The target is molybdenum cofactor biosynthesis protein MoaE from Methanosarcinales: MIEVTEDDFNVGKILNDAKHPDNGALVTFLGIVRDDGISGMEIESYTDLAVQELNTIEKEALERFNIRSLDVIHRTGTLSVGDNILLIVCGAPHRKDAFAACEYMIDELKKRVQVWKKELHKDGANGKWVGEET

The starting design is a 73-residue minibinder: DENSEEEEEARRRIELMMKFLYHIYKKIIKSEDPEDREFYIRKYRRLARHVKEVIRTAGMEEKYKLFLELLDV

Folding the sequences together gives this model.
Amino acid sequence: MIEVTEDDFNVGKILNDAKHPDNGALVTFLGIVRDDGISGMEIESYTDLAVQELNTIEKEALERFNIRSLDVIHRTGTLSVGDNILLIVCGAPHRKDAFAACEYMIDELKKRVQVWKKELHKDGANGKWVGEET
Amino acid sequence: DENSEEEEEARRRIELMMKFLYHIYKKIIKSEDPEDREFYIRKYRRLARHVKEVIRTAGMEEKYKLFLELLDV
């Protein structure tokens, strides 16, 4: 399951739904908005391209690692400190493959998926774009 | 033949990336804030590198030759 959405998600429910009798491990990455002296974060994405690239990365991970599932939900829009941003859930028979696939998704997402993050300041003045190289 | 499904998938990805490159280009030329403009230029360069790699990996350099030449300018 791949989603790029403004809607919040229920982590516990998604983890329970990701369980499968053949899997001995679920590995989860949860990205949240930290309080780095900001009021929140604006997340912009070209949804069609983001979903397409996430689907491509998912297919690559399923081919490269012994995993059964790789679910990704990425939020967009205006988020507050403490809000969920990104959930990755990887289900596999064994934990090493689940960790490897989860890391692959994170690394490739950062390289290939157009999700732009701008910090929001409490005074509403000029935000700063996040997580970009020089 | 047997790669036609993969080729169509690669084409769809490339075309979405091309559309988004044009979107970023418009943001670059319309930006009044130097910090925003610099951000959009970095995003443009990164996506341009990625689409070149997708084209190369799919073996589609000849089909997109003119586009690849435009990116090098």

Two binder helices meet a site where the target's Tyr46, Leu49, Trp116 and Trp129 offer hydrophobic surface among charged residues such as Glu44, Lys118 and Glu132. All structures and binding outcomes here come from computation, and none has been measured. Each variant is built on, and compared with, the incumbent, meaning the best design so far.

## Tyr40Gly/Lys43Met

In the binder's second helix, Tyr40 rests against target Trp116 and Trp129, while Lys43 touches target Trp116 and forms a salt bridge with Glu132. Is binding stronger or weaker with Tyr40Gly/Lys43Met?

Prediction: Weaker, and the starting design stays. The variant cannot be placed reliably on the target. Losing an aromatic ring and a charge pair could both matter, but their effects are not separated here.

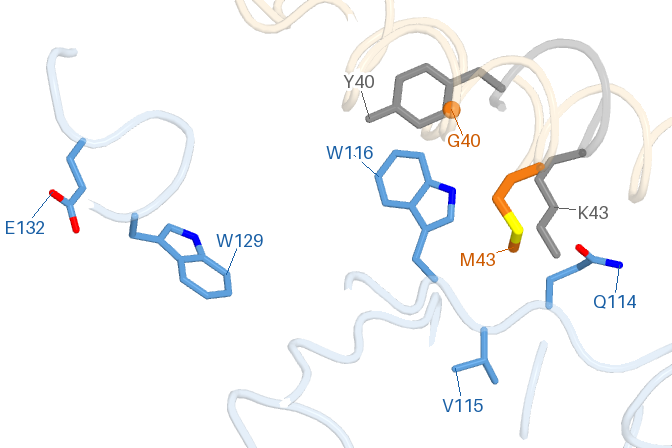
Tyr40Gly/Lys43Met, with old side chains in gray, new ones in orange, and target residues including Trp116, Trp129 and Glu132 in blue. Each close-up shows one of several predicted models, with close polar atoms joined by dashes; the discussion ignores those that don't recur across predictions.

## Lys19Gly

Lys19, in the binder's first helix, only grazes target Tyr46. How does binding shift, if at all, with Lys19Gly?

Prediction: It shifts sharply upward, and this variant becomes the incumbent. Gly19 is just as marginal a contact, but binder His23 now meets target Tyr46, and binder Asp33 and Asp36 hydrogen-bond to target Asn126. Binder Arg13 no longer sits near the like-charged target Arg112, and binder Lys27 leaves target Trp116. Removing the side chain may let the binder settle differently, though the local contacts do not explain so large a gain.

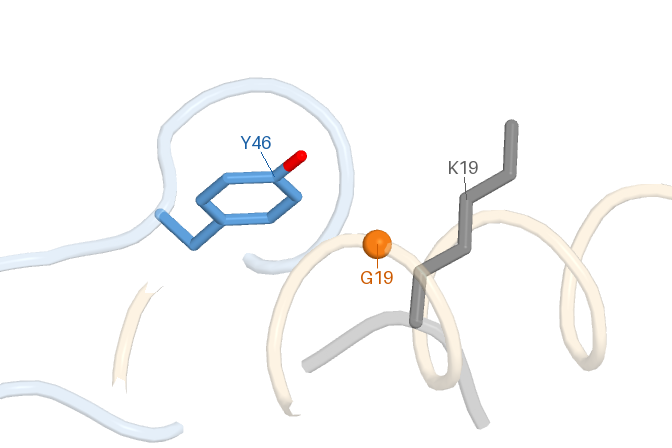
Lys19Gly beside target Tyr46.

## Phe20Ala/His23Phe

Binder Phe20 lies against target Tyr46, Leu49, Gln114 and Trp116, and binder His23 touches that same tyrosine. Would Phe20Ala/His23Phe be worth keeping?

Prediction: Yes, binding improves, and both substitutions carry forward. Ala20 retains only target Tyr46, while Phe23 spans target Ser45, Tyr46 and Trp116. Binder Arg13 loses its salt bridge to target Glu53. The phenyl ring effectively moves one helical turn, where it may fit the aromatic surface better, but neither substitution can be credited alone.

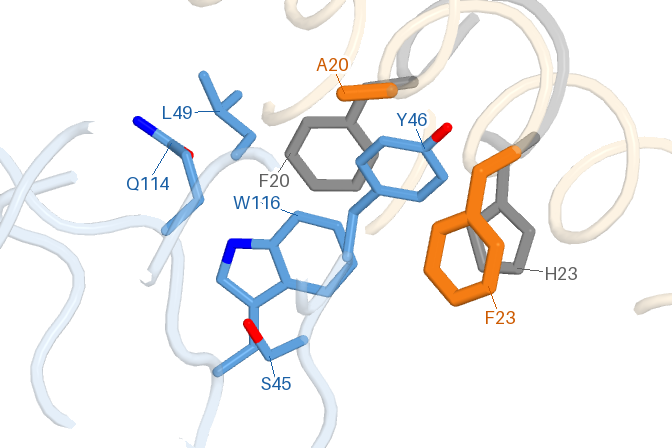
Phe20Ala/His23Phe with target Ser45, Tyr46, Leu49, Gln114 and Trp116.

## Tyr40Met/Lys43Asp

Binder Tyr40 now hydrogen-bonds to target Glu44 besides touching Trp116 and Trp129. Binder Lys43 contacts target Trp116 and Thr134, bonding to the latter's backbone. How is binding affected by Tyr40Met/Lys43Asp?

Prediction: Very negatively, and no dependable bound arrangement emerges. Methionine lacks tyrosine's ring and hydroxyl, and aspartate brings negative charge toward the target's acidic C-terminal stretch. Either change could contribute.

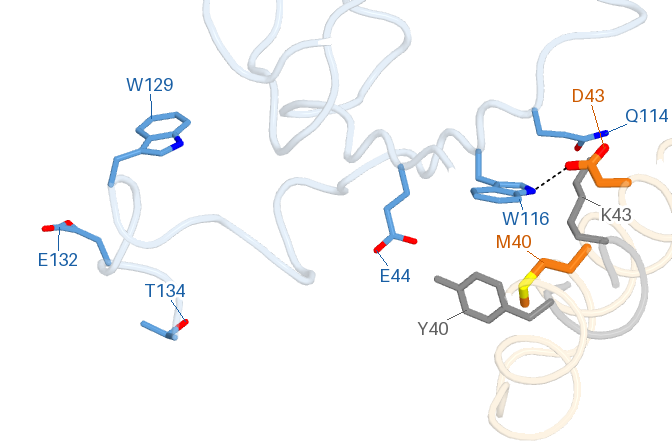
Tyr40Met/Lys43Asp with target residues including Glu44, Trp116, Trp129, Glu132 and Thr134.

## Ala20Asp

Binder Ala20 sits against target Tyr46. Which word fits binding with Ala20Asp, stronger or weaker?

Prediction: Much weaker, so alanine stays. The binder's placement becomes uncertain, leaving no new contacts to interpret. A likely cause is the cost of stripping water from a carboxylate beside the target's largely nonpolar Tyr46 and Leu49.

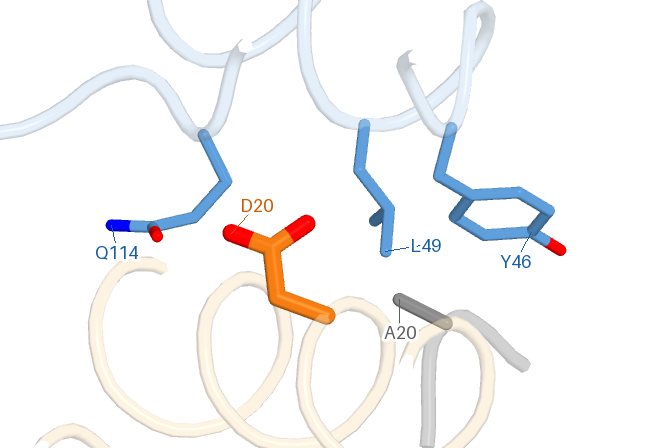
Ala20Asp with target Tyr46, Leu49 and Gln114.

## Leu16Val

Leu16, in the binder's first helix, contacts target Asp48 and Gln52. Does binding shift with Leu16Val, and which way?

Prediction: It shifts upward, giving a new incumbent. Val16 keeps those partners and adds target Leu49, which also gains binder Ala20 and Leu47 as neighbors while losing Met17. Binder Lys43 adds a hydrogen bond to target Thr134. The shorter side chain plausibly lets both helices close around the target's leucine.

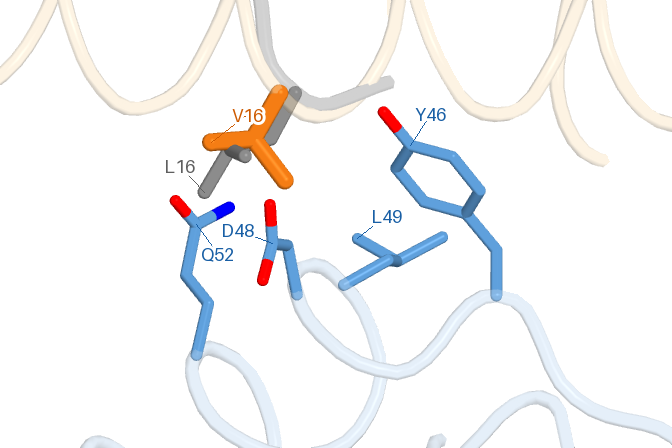
Leu16Val with target Tyr46, Asp48, Leu49 and Gln52.

## Met17Val/Asp36Asn

Binder Met17 only brushes target Leu49 and Gln52. Binder Asp36, in the second helix, forms a salt bridge with target Lys118 and hydrogen bonds with Asn126 and Trp129. Is Met17Val/Asp36Asn worth adopting?

Prediction: No, binding declines. Val17 remains peripheral. Asn36 hydrogen-bonds to target Lys118 and Trp129 but gives up the charge pair and the Asn126 link, and binder Lys43 and Arg46 lose contacts with target Thr134. The missing charge is a reasonable suspect, though the valine may share responsibility.

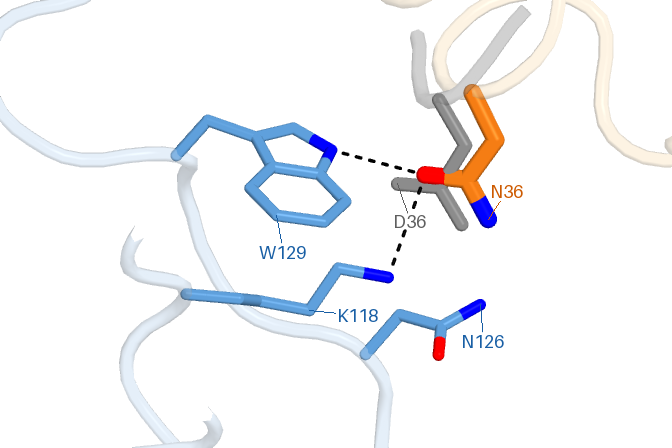
Asp36Asn with target Lys118, Asn126 and Trp129.

## Tyr40Phe

Binder Tyr40 sets its ring against target Trp116 and Trp129 and hydrogen-bonds to Glu44. How does Tyr40Phe affect binding?

Prediction: Negatively. Phe40 still touches both tryptophans but cannot bond to target Glu44. Elsewhere, some contacts appear and others vanish, including the bond from binder Asp33 to target Asn126. Since only the hydroxyl is removed, it appears to matter, perhaps by helping to position the helix.

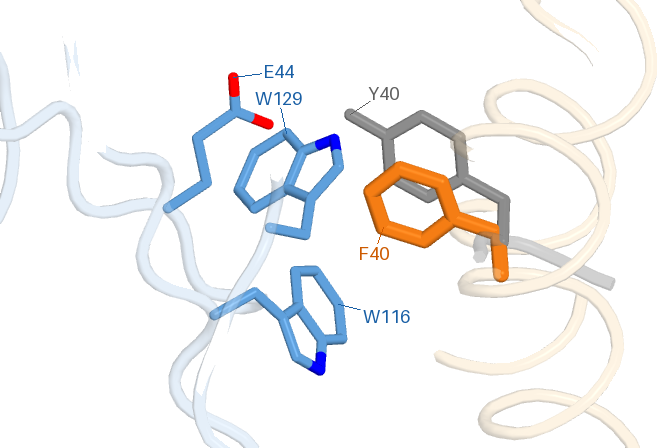
Tyr40Phe with target Glu44, Trp116 and Trp129.

## Arg12Ile

Arg12, in the binder's first helix, scarcely reaches target Gln52. Does Arg12Ile make binding stronger or weaker?

Prediction: Neither; it is about equal, and the incumbent stands. Ile12 hardly reaches that glutamine either, so the added hydrophobic surface probably has little to cover.

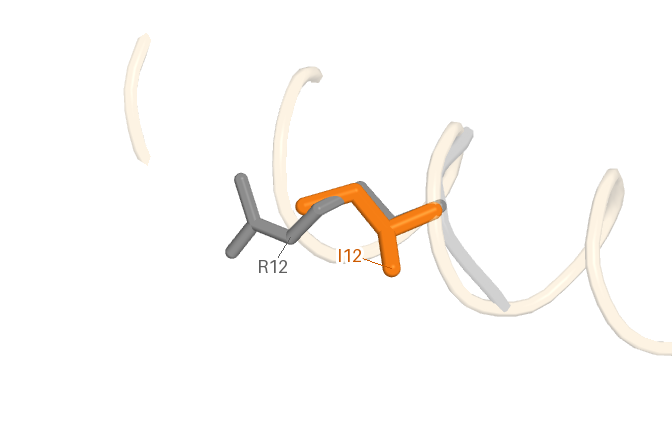
Arg12Ile, with no target residue near enough to be drawn.

## Asp33Leu

Asp33, in the loop between the binder's first two helices, hydrogen-bonds to target Asn126. What shift in binding, if any, comes with Asp33Leu?

Prediction: Essentially none, so aspartate remains. Leu33 leans on the same asparagine, and binder Lys43 loses a hydrogen bond to target Thr134. Packing may compensate for the loop's polar contact, or that contact may be worth little.

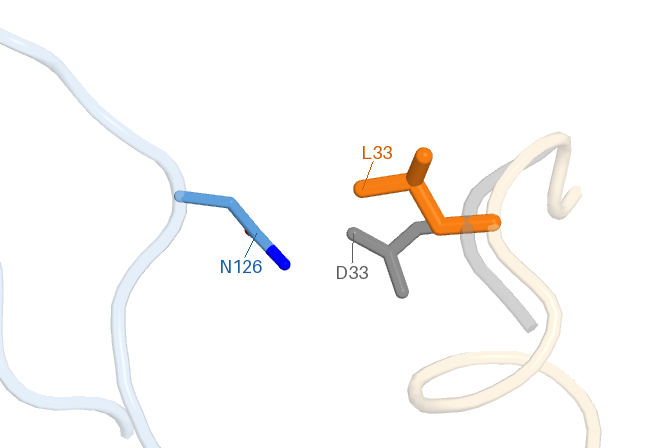
Asp33Leu beside target Asn126.

## Val16His/Phe23Tyr

Binder Val16 nestles against target Asp48, Leu49 and Gln52, and binder Phe23 against target Ser45, Tyr46 and Trp116. If adopted, would Val16His/Phe23Tyr deserve to stay?

Prediction: No, binding falls. His16 keeps the same partners, while Tyr23 trades target Ser45 for packing and a hydrogen bond with Glu44. Binder Met17 replaces Ala20 against target Leu49, and binder Lys43 loses its bonds to target Thr134. This partly reverses the rearrangement seen with Leu16Val, suggesting that added bulk disturbs the fit, although either substitution could be the cause.

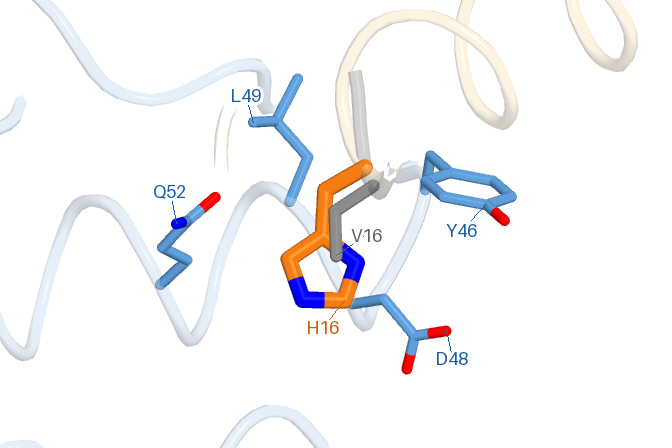
Val16His with target Tyr46, Asp48, Leu49 and Gln52.

## Lys43Gln

Binder Lys43 lies along target Trp116 and hydrogen-bonds to Thr134. How is binding affected by Lys43Gln?

Prediction: Hardly at all, and lysine is retained. Gln43 keeps the tryptophan contact without the threonine bonds. Among other adjustments, binder Tyr40 slips off target Trp116 and binder Arg46 bonds to the backbone of target Lys111. Neither the lysine's charge nor its hydrogen bonds seem essential.

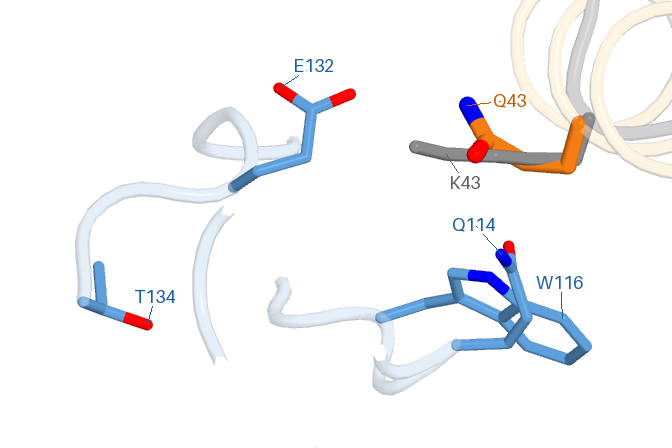
Lys43Gln with target Gln114, Trp116, Glu132 and Thr134.

## Arg46Val

Arg46, in the binder's second helix, touches target Thr134 and bonds to its backbone. Is the Arg46Val variant a stronger or a weaker binder?

Prediction: Neither, and the incumbent holds. Val46 has no lasting contact with the target, and binder Lys43 also loses a bond to target Thr134. That threonine ends the chain and may be too mobile to make a valuable anchor.

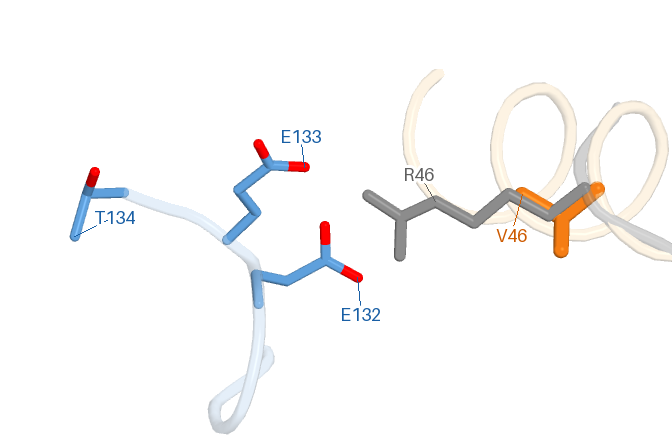
Arg46Val with target Glu132, Glu133 and Thr134.

## Arg42Lys

Arg42, also in the binder's second helix, forms a salt bridge with target Glu132. Does Arg42Lys move binding up or down?

Prediction: It barely moves, so arginine stays. Lys42 keeps the positive charge but finds no consistent target partner. The salt bridge probably adds little, as is common where water competes for both charges.

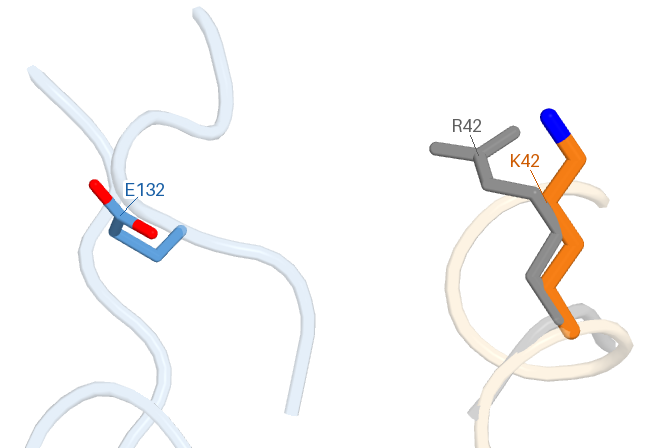
Arg42Lys beside target Glu132.

## Tyr40Phe/Lys43Gln

Binder Tyr40 engages target Glu44, Trp116 and Trp129, while binder Lys43 engages target Trp116 and Thr134. Would Tyr40Phe/Lys43Gln be worth keeping?

Prediction: No, binding declines. The new residues preserve the tryptophan contacts but lose the bonds to target Glu44 and Thr134. Binder Asp33 and Asp36 also lose hydrogen bonds, while binder Phe39 gains target Val130 and Gly131. Given the results for each substitution alone, the missing hydroxyl is the likelier cause.

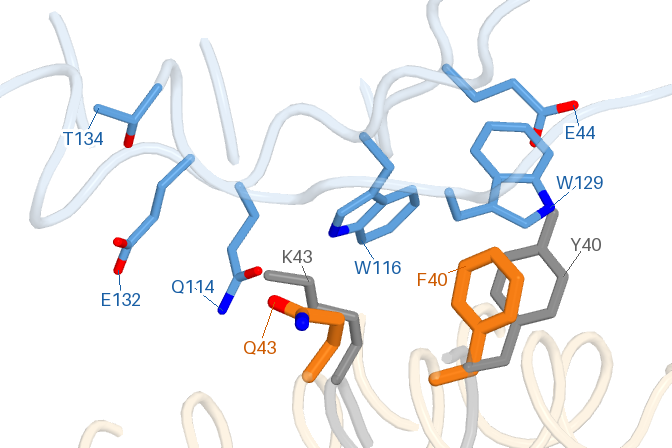
Tyr40Phe/Lys43Gln with target residues including Glu44, Trp116, Trp129 and Thr134.

## Arg46Lys

Binder Arg46 rests on target Thr134 and hydrogen-bonds to its backbone. What does Arg46Lys do to binding?

Prediction: Very little, and it is not adopted. Lys46 reproduces those contacts, though binder Lys43 drops a bond to the same threonine. With valine also tolerated, this position appears permissive.

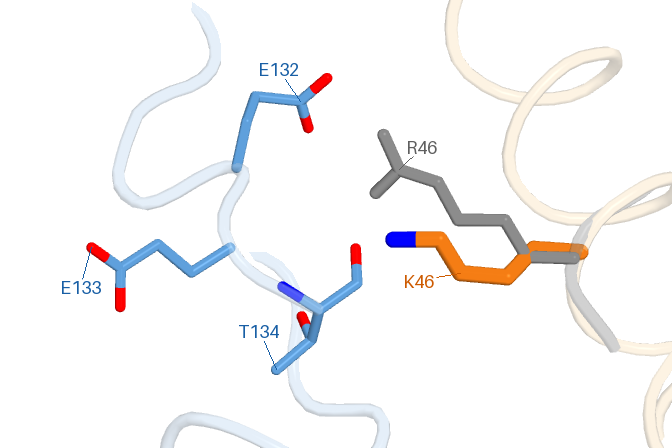
Arg46Lys with target Glu132, Glu133 and Thr134.

## The resulting design

The best design carries Leu16Val/Lys19Gly/Phe20Ala/His23Phe and is predicted to bind far better than the start, with a confidently modelled interface.

Its sequence is: DENSEEEEEARRRIEVMMGALYFIYKKIIKSEDPEDREFYIRKYRRLARHVKEVIRTAGMEEKYKLFLELLDV

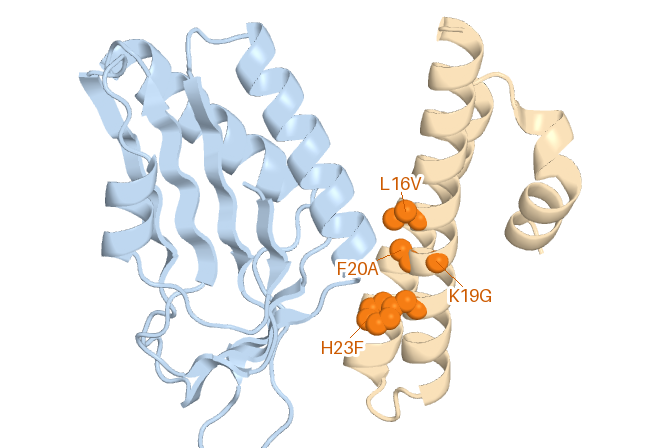
The whole final complex, with the target in pale blue, the binder in pale orange, and side chains that differ from the start as orange spheres.

## What does this target want from a binder?

On the binder's first helix, the predictions favor compact residues facing target Tyr46 and Leu49: valine at 16, glycine in place of lysine at 19, and alanine at 20 paired with phenylalanine at 23, whose ring reaches target Trp116.

On the second helix, they favor tyrosine at 40, with a ring for target Trp116 and Trp129 and a hydroxyl for Glu44. Aspartate at 36, opposite target Lys118, also looks worth preserving, though it is changed only in a pair. Binder Arg13, Ile24, Lys27, Phe39 and Leu47 make modelled contacts too, but remain untested. Binder positions 12, 33, 42, 43 and 46 accept the single substitutions tried, without benefit.

The predictions argue against aspartate at 20 and against replacing Tyr40, even with phenylalanine. On the less direct evidence of paired substitutions, they also discourage histidine at 16 with tyrosine at 23, and a negative charge at 43.